# A nanobody against COP9 signalosome subunit 9

The site on Saccharomyces COP9 signalosome complex subunit 9 posed a mixed chemical problem. A helix and a neighbouring strand presented greasy side chains among amides and charges of both signs, so a binder had to cover hydrophobic surface without leaving polar groups buried and unpaired. All structures and binding outcomes here were estimated by computation, and none was measured.

Target sequence: MREETIRALEEPHKYHYKAEWLESKDLDERQLFEIFAFGNIKDVPEDTTLTSSMRSKLEKLTLITLSETYNELTYENIRKQCQIEDNSIIENHLIQLQDIFKVEIDSVNLSIIFLKRLDCRDVYCNERELVVIENPRVTKECLVNNLRKWKIKLKQDILDQSK

Starting nanobody: EVQLVESGGGLVQPGGSLRLSCAASGSSFRIYSSAWYRQAPGKGRELVAGINSGGGTNYADSVKGRFTISRDNAKNTLYLQMNSLRPEDTAVYYCAFLVAPPGSNLLQPYWGQGTLVTVSS

Computed backbone of the complex, before any changes:
């Protein structure tokens, strides 16, 4: 894997990888950018080796996805879903993610309360065929854009047939 | 509202020492846990050292034995003593706190703005 790709996947405060995914020409690098853009730690193939910094980034990316789904999660659920062994790692990640979301930590119930979202993960909109992620999240905006693309394609196909 | 201000960064020769400080100020608050992070050029931000609510410490492997984290609760100040500095320790160092108002169990994280440490050859 190229040093440039490793640096991108480890880049601090970088949580968007769709551009790199679209521009990648090597299959192995494209698969990693796909996971870092749209996927979670659980989507990493068994034969893939991550540096510790890349693994830490993917733990944080998974946590961002969870924040988009839930208003509150326990430390236990986060440990299981992010594959994190120690609650202190979760706390360190939350500190690092203050540009993405604001949280409160309930130290009695051992839970994370997501208060405000400042940014979100990349959204898959059928820009390129996925090779790793099987069930990407699709937003209403992506669905509308896909219908517009299909409308244009259908219109063109009808015109071509009428020739 | 809590503000964190780092100080003590600067230029130092290899083998030298620096002591970083991070003072927390603001309304009444209680510090639950604290950590130092760093970001070197071309690298991701990494945990350097942490101190949890019970006073337990942890260190990145790359700094273990050379760096010491400590906290003065009376002054709400976090310290990082950096000894035997190497060129690879060159980075912007950030402090971070998990804090709560008195009588509250709801913690919120805060970052400092960072202080530059340069270890020149």
């Amino acid at each position: 894997m190229r040093e440039e790709t490793i640096r991108a996947l480890e880049e601090p405060h970088k949580y968007h990888y769709k551009a790199e995914w679209l521009e990648s020409k090597d299959l192995d690098e494209r698969q990693l950018f796909e996971i870092f853009a749209f996927g979670n730690i659980k989507d990493v193939p068994e034969d893939t080796t991550l540096t510790s910094s890349m693994r830490s980034k993917l733990e944080k990316l998974t946590l961002i996805t969870l924040s988009e789904t839930y208003n509150e999660l326990t430390y236990e659920n986060i440990r299981k879903q992010c594959q994190i062994e120690d609650n202190s790692i979760i706390e360190n990640h939350l500190i690092q993610l203050q540009d993405i979301f604001k949280v409160e930590i309930d130290s009695v119930n051992l839970s994370i309360i997501f208060l405000k979202r400042l940014d979100c993960r990349d959204v898959y909109c059928n820009e390129r065929e996925l090779v790793v992620i099987e069930n990407p999240r699709v937003t209403k905006e992506c669905l509308v854009n896909n219908l517009r693309k299909w409308k244009i394609k259908l219109k063109q196909d009808i015109l071509d047939q009428s020739k | 509202e809590v503000q964190l201000v780092e100080s003590g960064g600067g230029l130092v020769q290899p083998g030298g020492s620096l002591r970083l400080s991070c003072a927390a100020s603001g309304s009444s608050f209680r510090i639950y846990s604290s950590a130092w992070y760093r970001q070197a050029p071309g690298k991701g931000r990494e945990l350097v050292a942490g101190i949890n609510s019970g006073g337990g410490t942890n260190y990145a492997d790359s700094v273990k034995g050379r760096f010491t984290i400590s906290r003065d609760n009376a002054k709400n100040t976090l310290y990082l003593q950096m000894n035997s500095l190497r060129p690879e320790d060159t980075a912007v160092y950030y402090c971070a706190f998990l804090v709560a108002p008195p009588g509250s169990n709801l913690l919120q994280p805060y970052w400092g703005q960072g202080t530059l440490v340069t270890v020149s050859s």

Residues are numbered sequentially along each chain, not by an antibody scheme. Every substitution was made in the nanobody, and each mutant was compared with the template, the best design up to that point.

## CDR3 along the strand and helix

On a quick pass, L98A/N105A was predicted to hurt binding. Nanobody L98 had rested against target E91, I95 and I105, while nanobody N105 had hydrogen-bonded through its backbone to target S107 and touched target V108. The mutant could not be placed reliably. Lost hydrophobic bulk was a plausible cause, but the two substitutions were not separated.

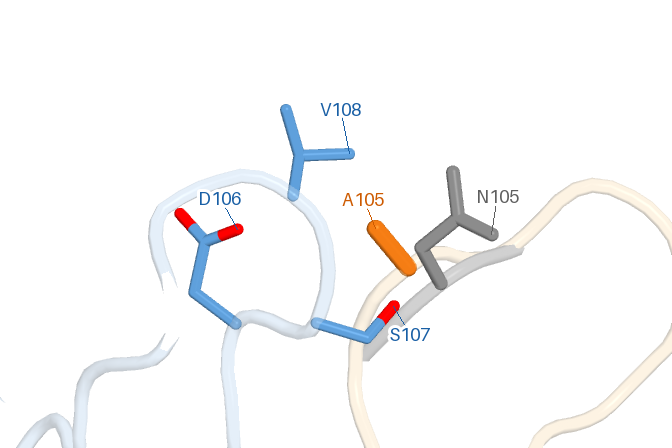
N105A is shown near target D106, S107 and V108, with the old side chain gray, the new one orange and target residues blue. Here and below, any dashes link polar atoms that lie close in one sampled model; the text counts only contacts that most of the models share.

In the N105K/L106R mutant, predicted recognition of the target was poorer than in the template. Two positive charges replaced the asparagine beside target S107 and a leucine that had lain against target E104 and D106. Those acids might have seemed natural partners, but no dependable pose emerged, so contacts could not explain the loss.

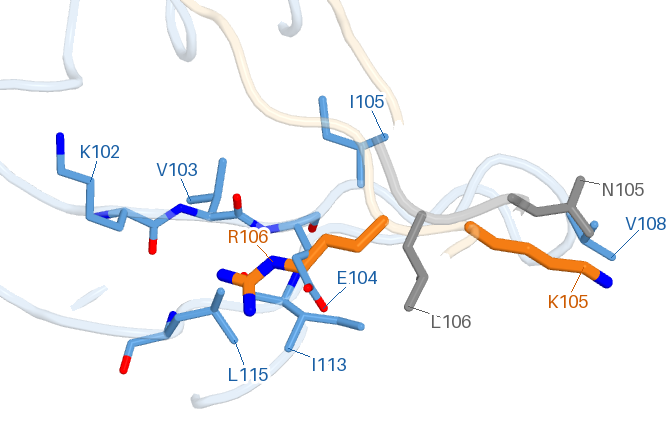
N105K/L106R is laid onto the earlier design's pose, near target K102, E104, I105 and L115.

Engineered into the template, P109A greatly tightened predicted binding. Alanine kept the proline's contacts with target I95 and Q98 and added a backbone hydrogen bond to Q98. Proline lacks an amide hydrogen and restricts the backbone, so removing it probably allowed that bond. Nanobody L98 also reached target L94, while nanobody W111 lost touch with target Q98. This mutant became the template.

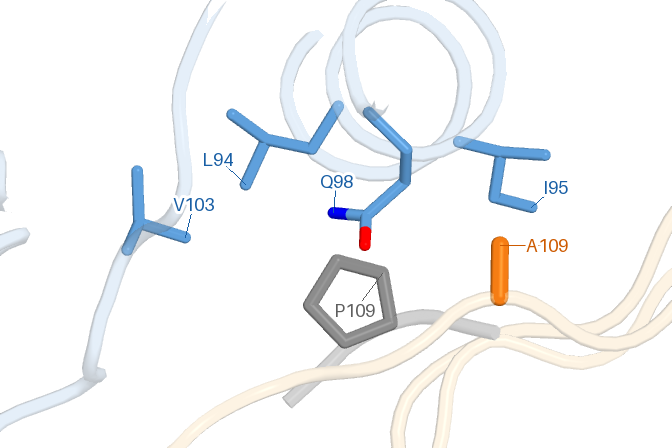
P109A is shown with target L94, I95, Q98 and V103.

All told, the A109S mutant was expected to bind about as well as the template. Serine retained the alanine's contacts and added hydrogen bonds to target Q98 and the backbone of target I95. These may only have repaid the cost of taking a hydroxyl out of water. Alanine stayed.

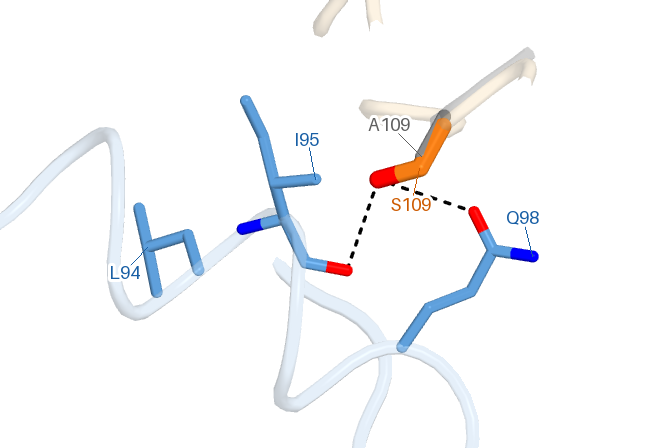
A109S is shown with target L94, I95 and Q98.

Swapping in N58Y/L107N left a much weaker predicted binder. In CDR2, tyrosine kept contact with target I89 but lost the asparagine's hydrogen bonds to target S88 and N92. Nanobody L107, whose backbone paired with target V103 in this template, had nestled against target V103 and I105. Asparagine kept those contacts and added a hydrogen bond to the I105 backbone, but put a polar group on a greasy patch. Either substitution could have been responsible.

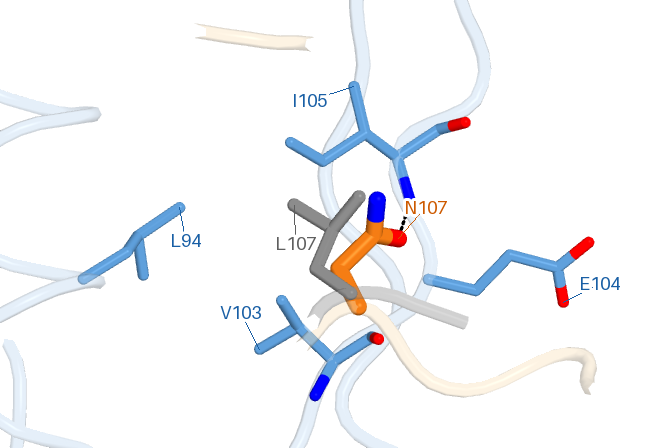
L107N is shown with target L94, V103, E104 and I105.

At first look, N105R/L106E helped predicted binding. Both original residues had touched target E104. Arginine now formed a salt bridge with it, although the backbone bond to target I105 was lost. Glutamate lay against target K102, L115 and K116, forming a salt bridge with K116, and nanobody Q108 gained a hydrogen bond to target K102. Matching both charges probably outweighed the lost contacts. The pair was carried forward.

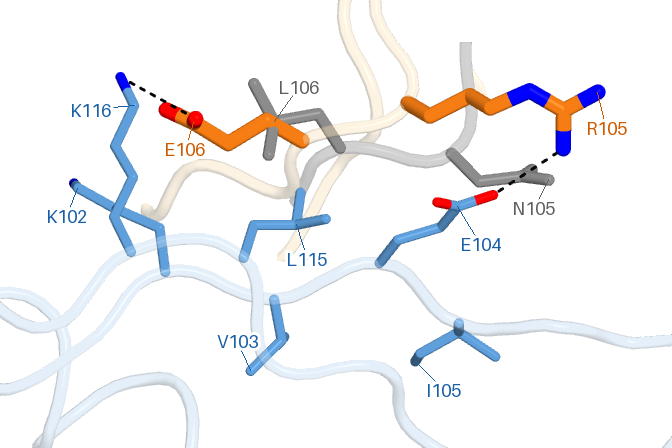
N105R/L106E is shown with target K102, E104, L115 and K116.

In the R105W mutant, modelled recognition fell below the template's. Tryptophan still leaned on target E104 but could not form the salt bridge, suggesting that arginine's charge contributed something that bulk could not replace.

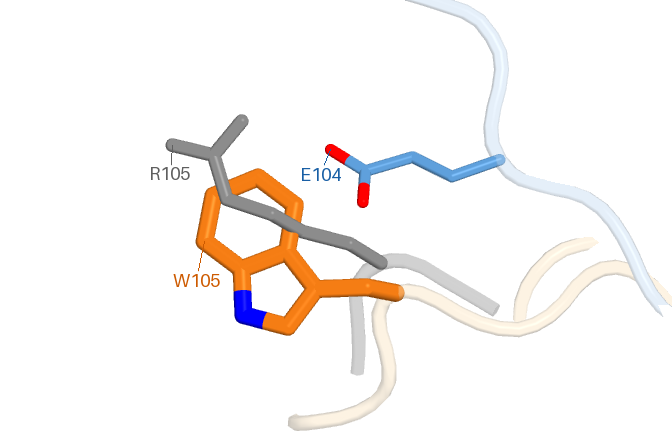
R105W is shown with target E104.

## CDR1 and its CDR3 neighbours

Introduced together, S33N/Q108F left predicted binding about the same. Nanobody S33 had only grazed the helix, whereas asparagine hydrogen-bonded to target E91 and N92. Phenylalanine at 108 gave up the bond to target K102 and made little contact. A gain may have offset a loss, or neither mattered much, and the template was kept.

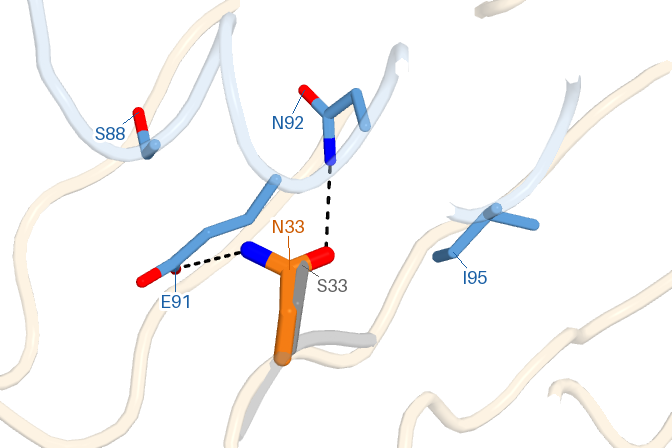
S33N is shown with target S88, E91, N92 and I95.

Overall, R30Q made no clear difference to predicted binding. The CDR1 arginine had hydrogen-bonded to target S107, and glutamine found no lasting partner. That bond, out on a target loop, appeared dispensable.

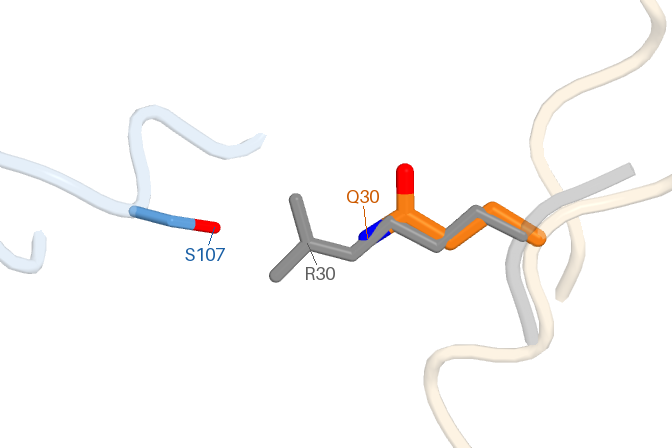
R30Q is shown with target S107.

Swapping in Y32F/A109M gave a far weaker binder in the predictions. Nanobody Y32 had touched target I105, and nanobody A109 had sat against target I95 and Q98. The mutant had no trustworthy pose. Methionine may have crowded a spot that suited alanine and serine, though loss of the tyrosine hydroxyl could not be ruled out.

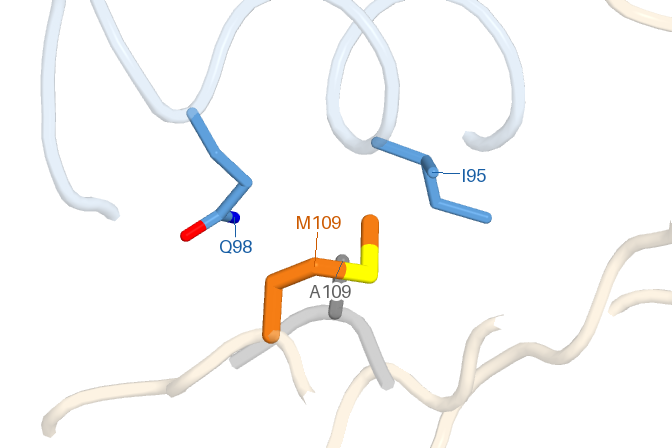
A109M is shown with target I95 and Q98.

## The strand's hydrophobic patch

A quick assessment of N52S/L107V predicted essentially unchanged binding. Serine in CDR2 touched target S88 as asparagine had. Valine preserved the leucine's backbone pairing with target V103 and its contacts with target V103 and I105, so a smaller aliphatic side chain seemed sufficient. Neither substitution was retained.

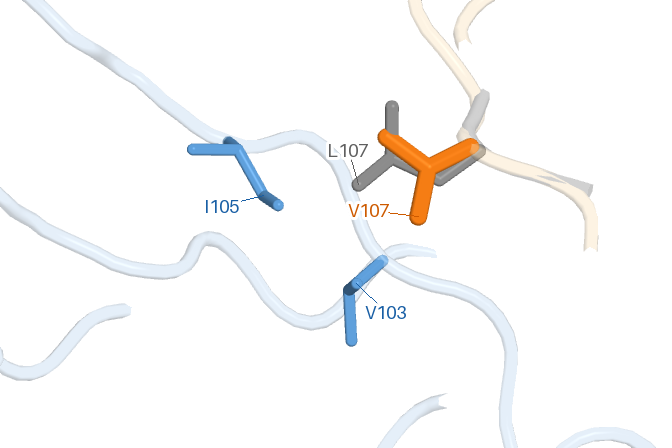
L107V is shown with target V103 and I105.

With N52S/L107F, predicted recognition was poorer than in the template. Serine again touched target S88. Phenylalanine kept the backbone pairing, but its ring contacted target E104 and I105 rather than V103 and I105, and nanobody Q108 lost its bond to target K102. Because this mutant differed from the previous one only at 107, the ring was the likely problem.

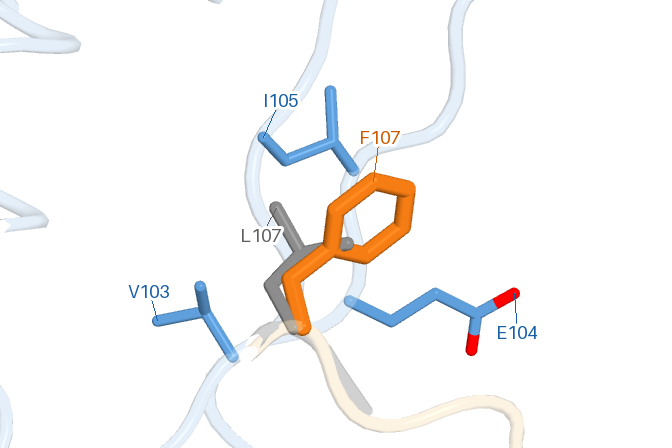
L107F, from the N52S/L107F mutant, is shown with target V103, E104 and I105.

Built into the template, A96S/L107F greatly loosened predicted binding. The ring shifted contacts in the same way, while serine at 96 in CDR3 largely lost the alanine's contact with target I95. The deeper drop suggested that a hydroxyl suited this hydrophobic spot poorly, although A96S was never tried alone.

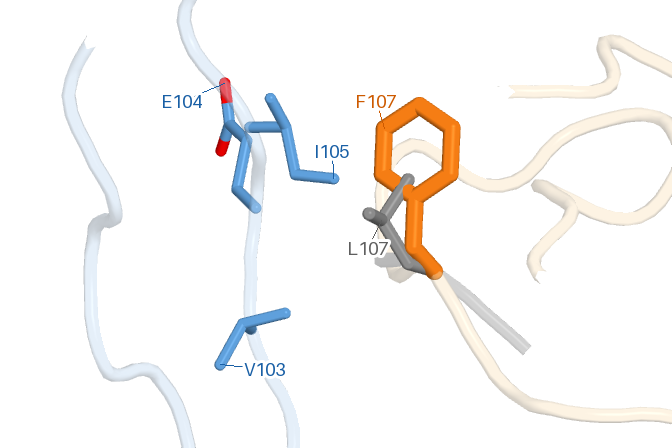
L107F, from the A96S/L107F mutant, is shown with target V103, E104 and I105.

## CDR1 and CDR2 around the helix

On balance, the R30N mutant was predicted to bind much like the template. As with glutamine, the hydrogen bond to target S107 disappeared, with no stable replacement and no evident cost.

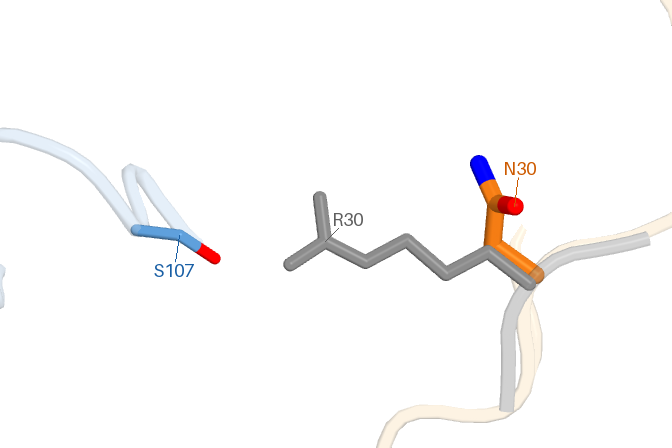
R30N is shown with target S107.

Swapping in S33R made the nanobody a much weaker predicted binder. Where serine had scarcely reached the helix, arginine pressed against target S88, E91 and I95, without forming a salt bridge. Nanobody Y37 gained a hydrogen bond to target N92, but nanobody N52 lost contact with target S88, and nanobody N58 lost its contact with target I89 and its bond to N92. The long side chain probably disrupted the fit of CDR2.

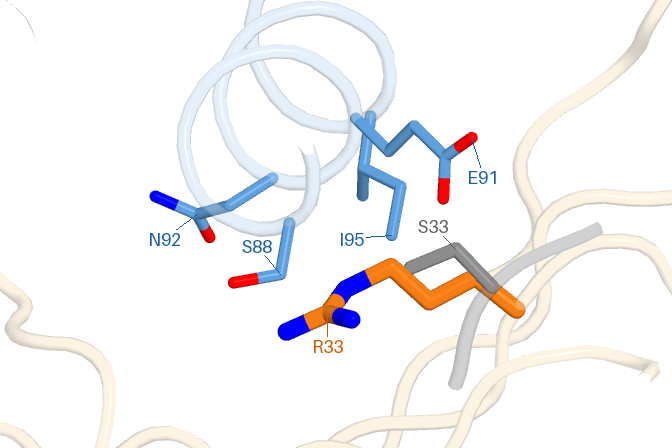
S33R is shown with target S88, E91, N92 and I95.

On a first reading, G56S/T57Q improved predicted binding. Both CDR2 positions only skimmed the target near D86 and S88, before and after, so their own contacts did not explain the gain. Nanobody N52, however, acquired a hydrogen bond to target E91, perhaps because the loop settled differently. The pair entered the template.

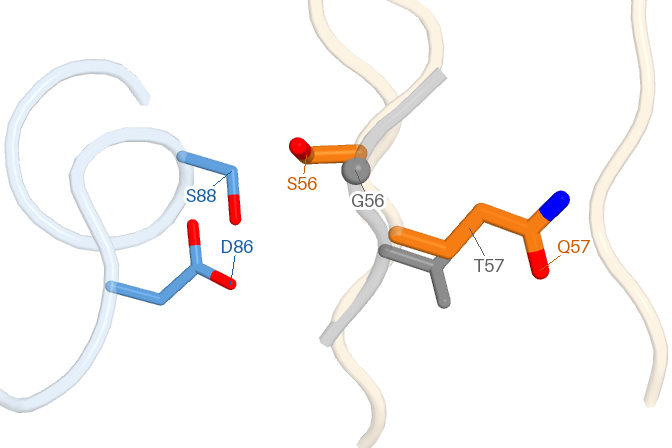
G56S/T57Q is shown with target D86 and S88.

When R30N was tried on this new template, predicted recognition was again about equal. The bond to target S107 vanished as before, and arginine was kept.

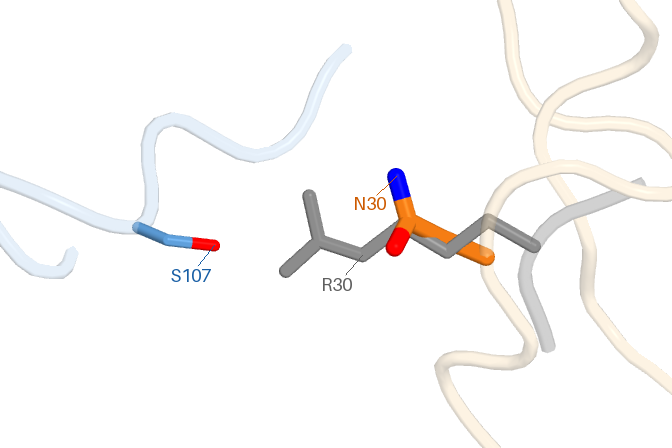
R30N, in the template carrying G56S/T57Q, is shown with target S107.

## What this target wants from a binder

The best design carried G56S/T57Q/N105R/L106E/P109A. It had a confidently modelled interface and was predicted to bind far better than the starting nanobody.

Final nanobody: EVQLVESGGGLVQPGGSLRLSCAASGSSFRIYSSAWYRQAPGKGRELVAGINSGGSQNYADSVKGRFTISRDNAKNTLYLQMNSLRPEDTAVYYCAFLVAPPGSRELQAYWGQGTLVTVSS

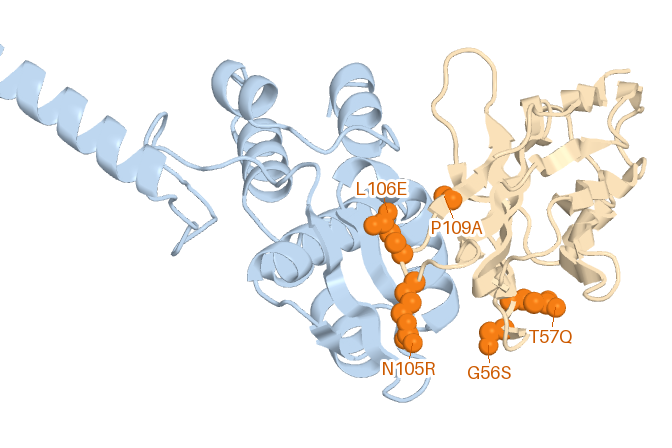
The whole final complex shows the target in pale blue and the nanobody in pale orange, with side chains that differ from the start as orange spheres.

The predictions favored hydrophobic cover for target I95, supplied by nanobody Y37, A96, L98, A109 and W111. Nanobody position 109 did best with alanine or serine, both small and able to bond through the backbone to target Q98. Along the strand, they favored leucine or valine at nanobody 107 against target V103 and I105, beside a positive residue at 105 for target E104 and a negative one at 106 for target K116. In CDR2, the best design used N52 and N58 to hydrogen-bond with target S88, E91 and N92, while nanobody position 30 tolerated change.

The predictions argued against proline at nanobody 109, aromatic rings at 105 or 107, and arginine at 33. Polar residues at 96 or 107, alanine at 98, tyrosine at 58, methionine at 109 and paired positive charges at 105 and 106 were also suspect, though seen only in double mutants. Extra hydrogen bonds did not by themselves ensure better predicted binding.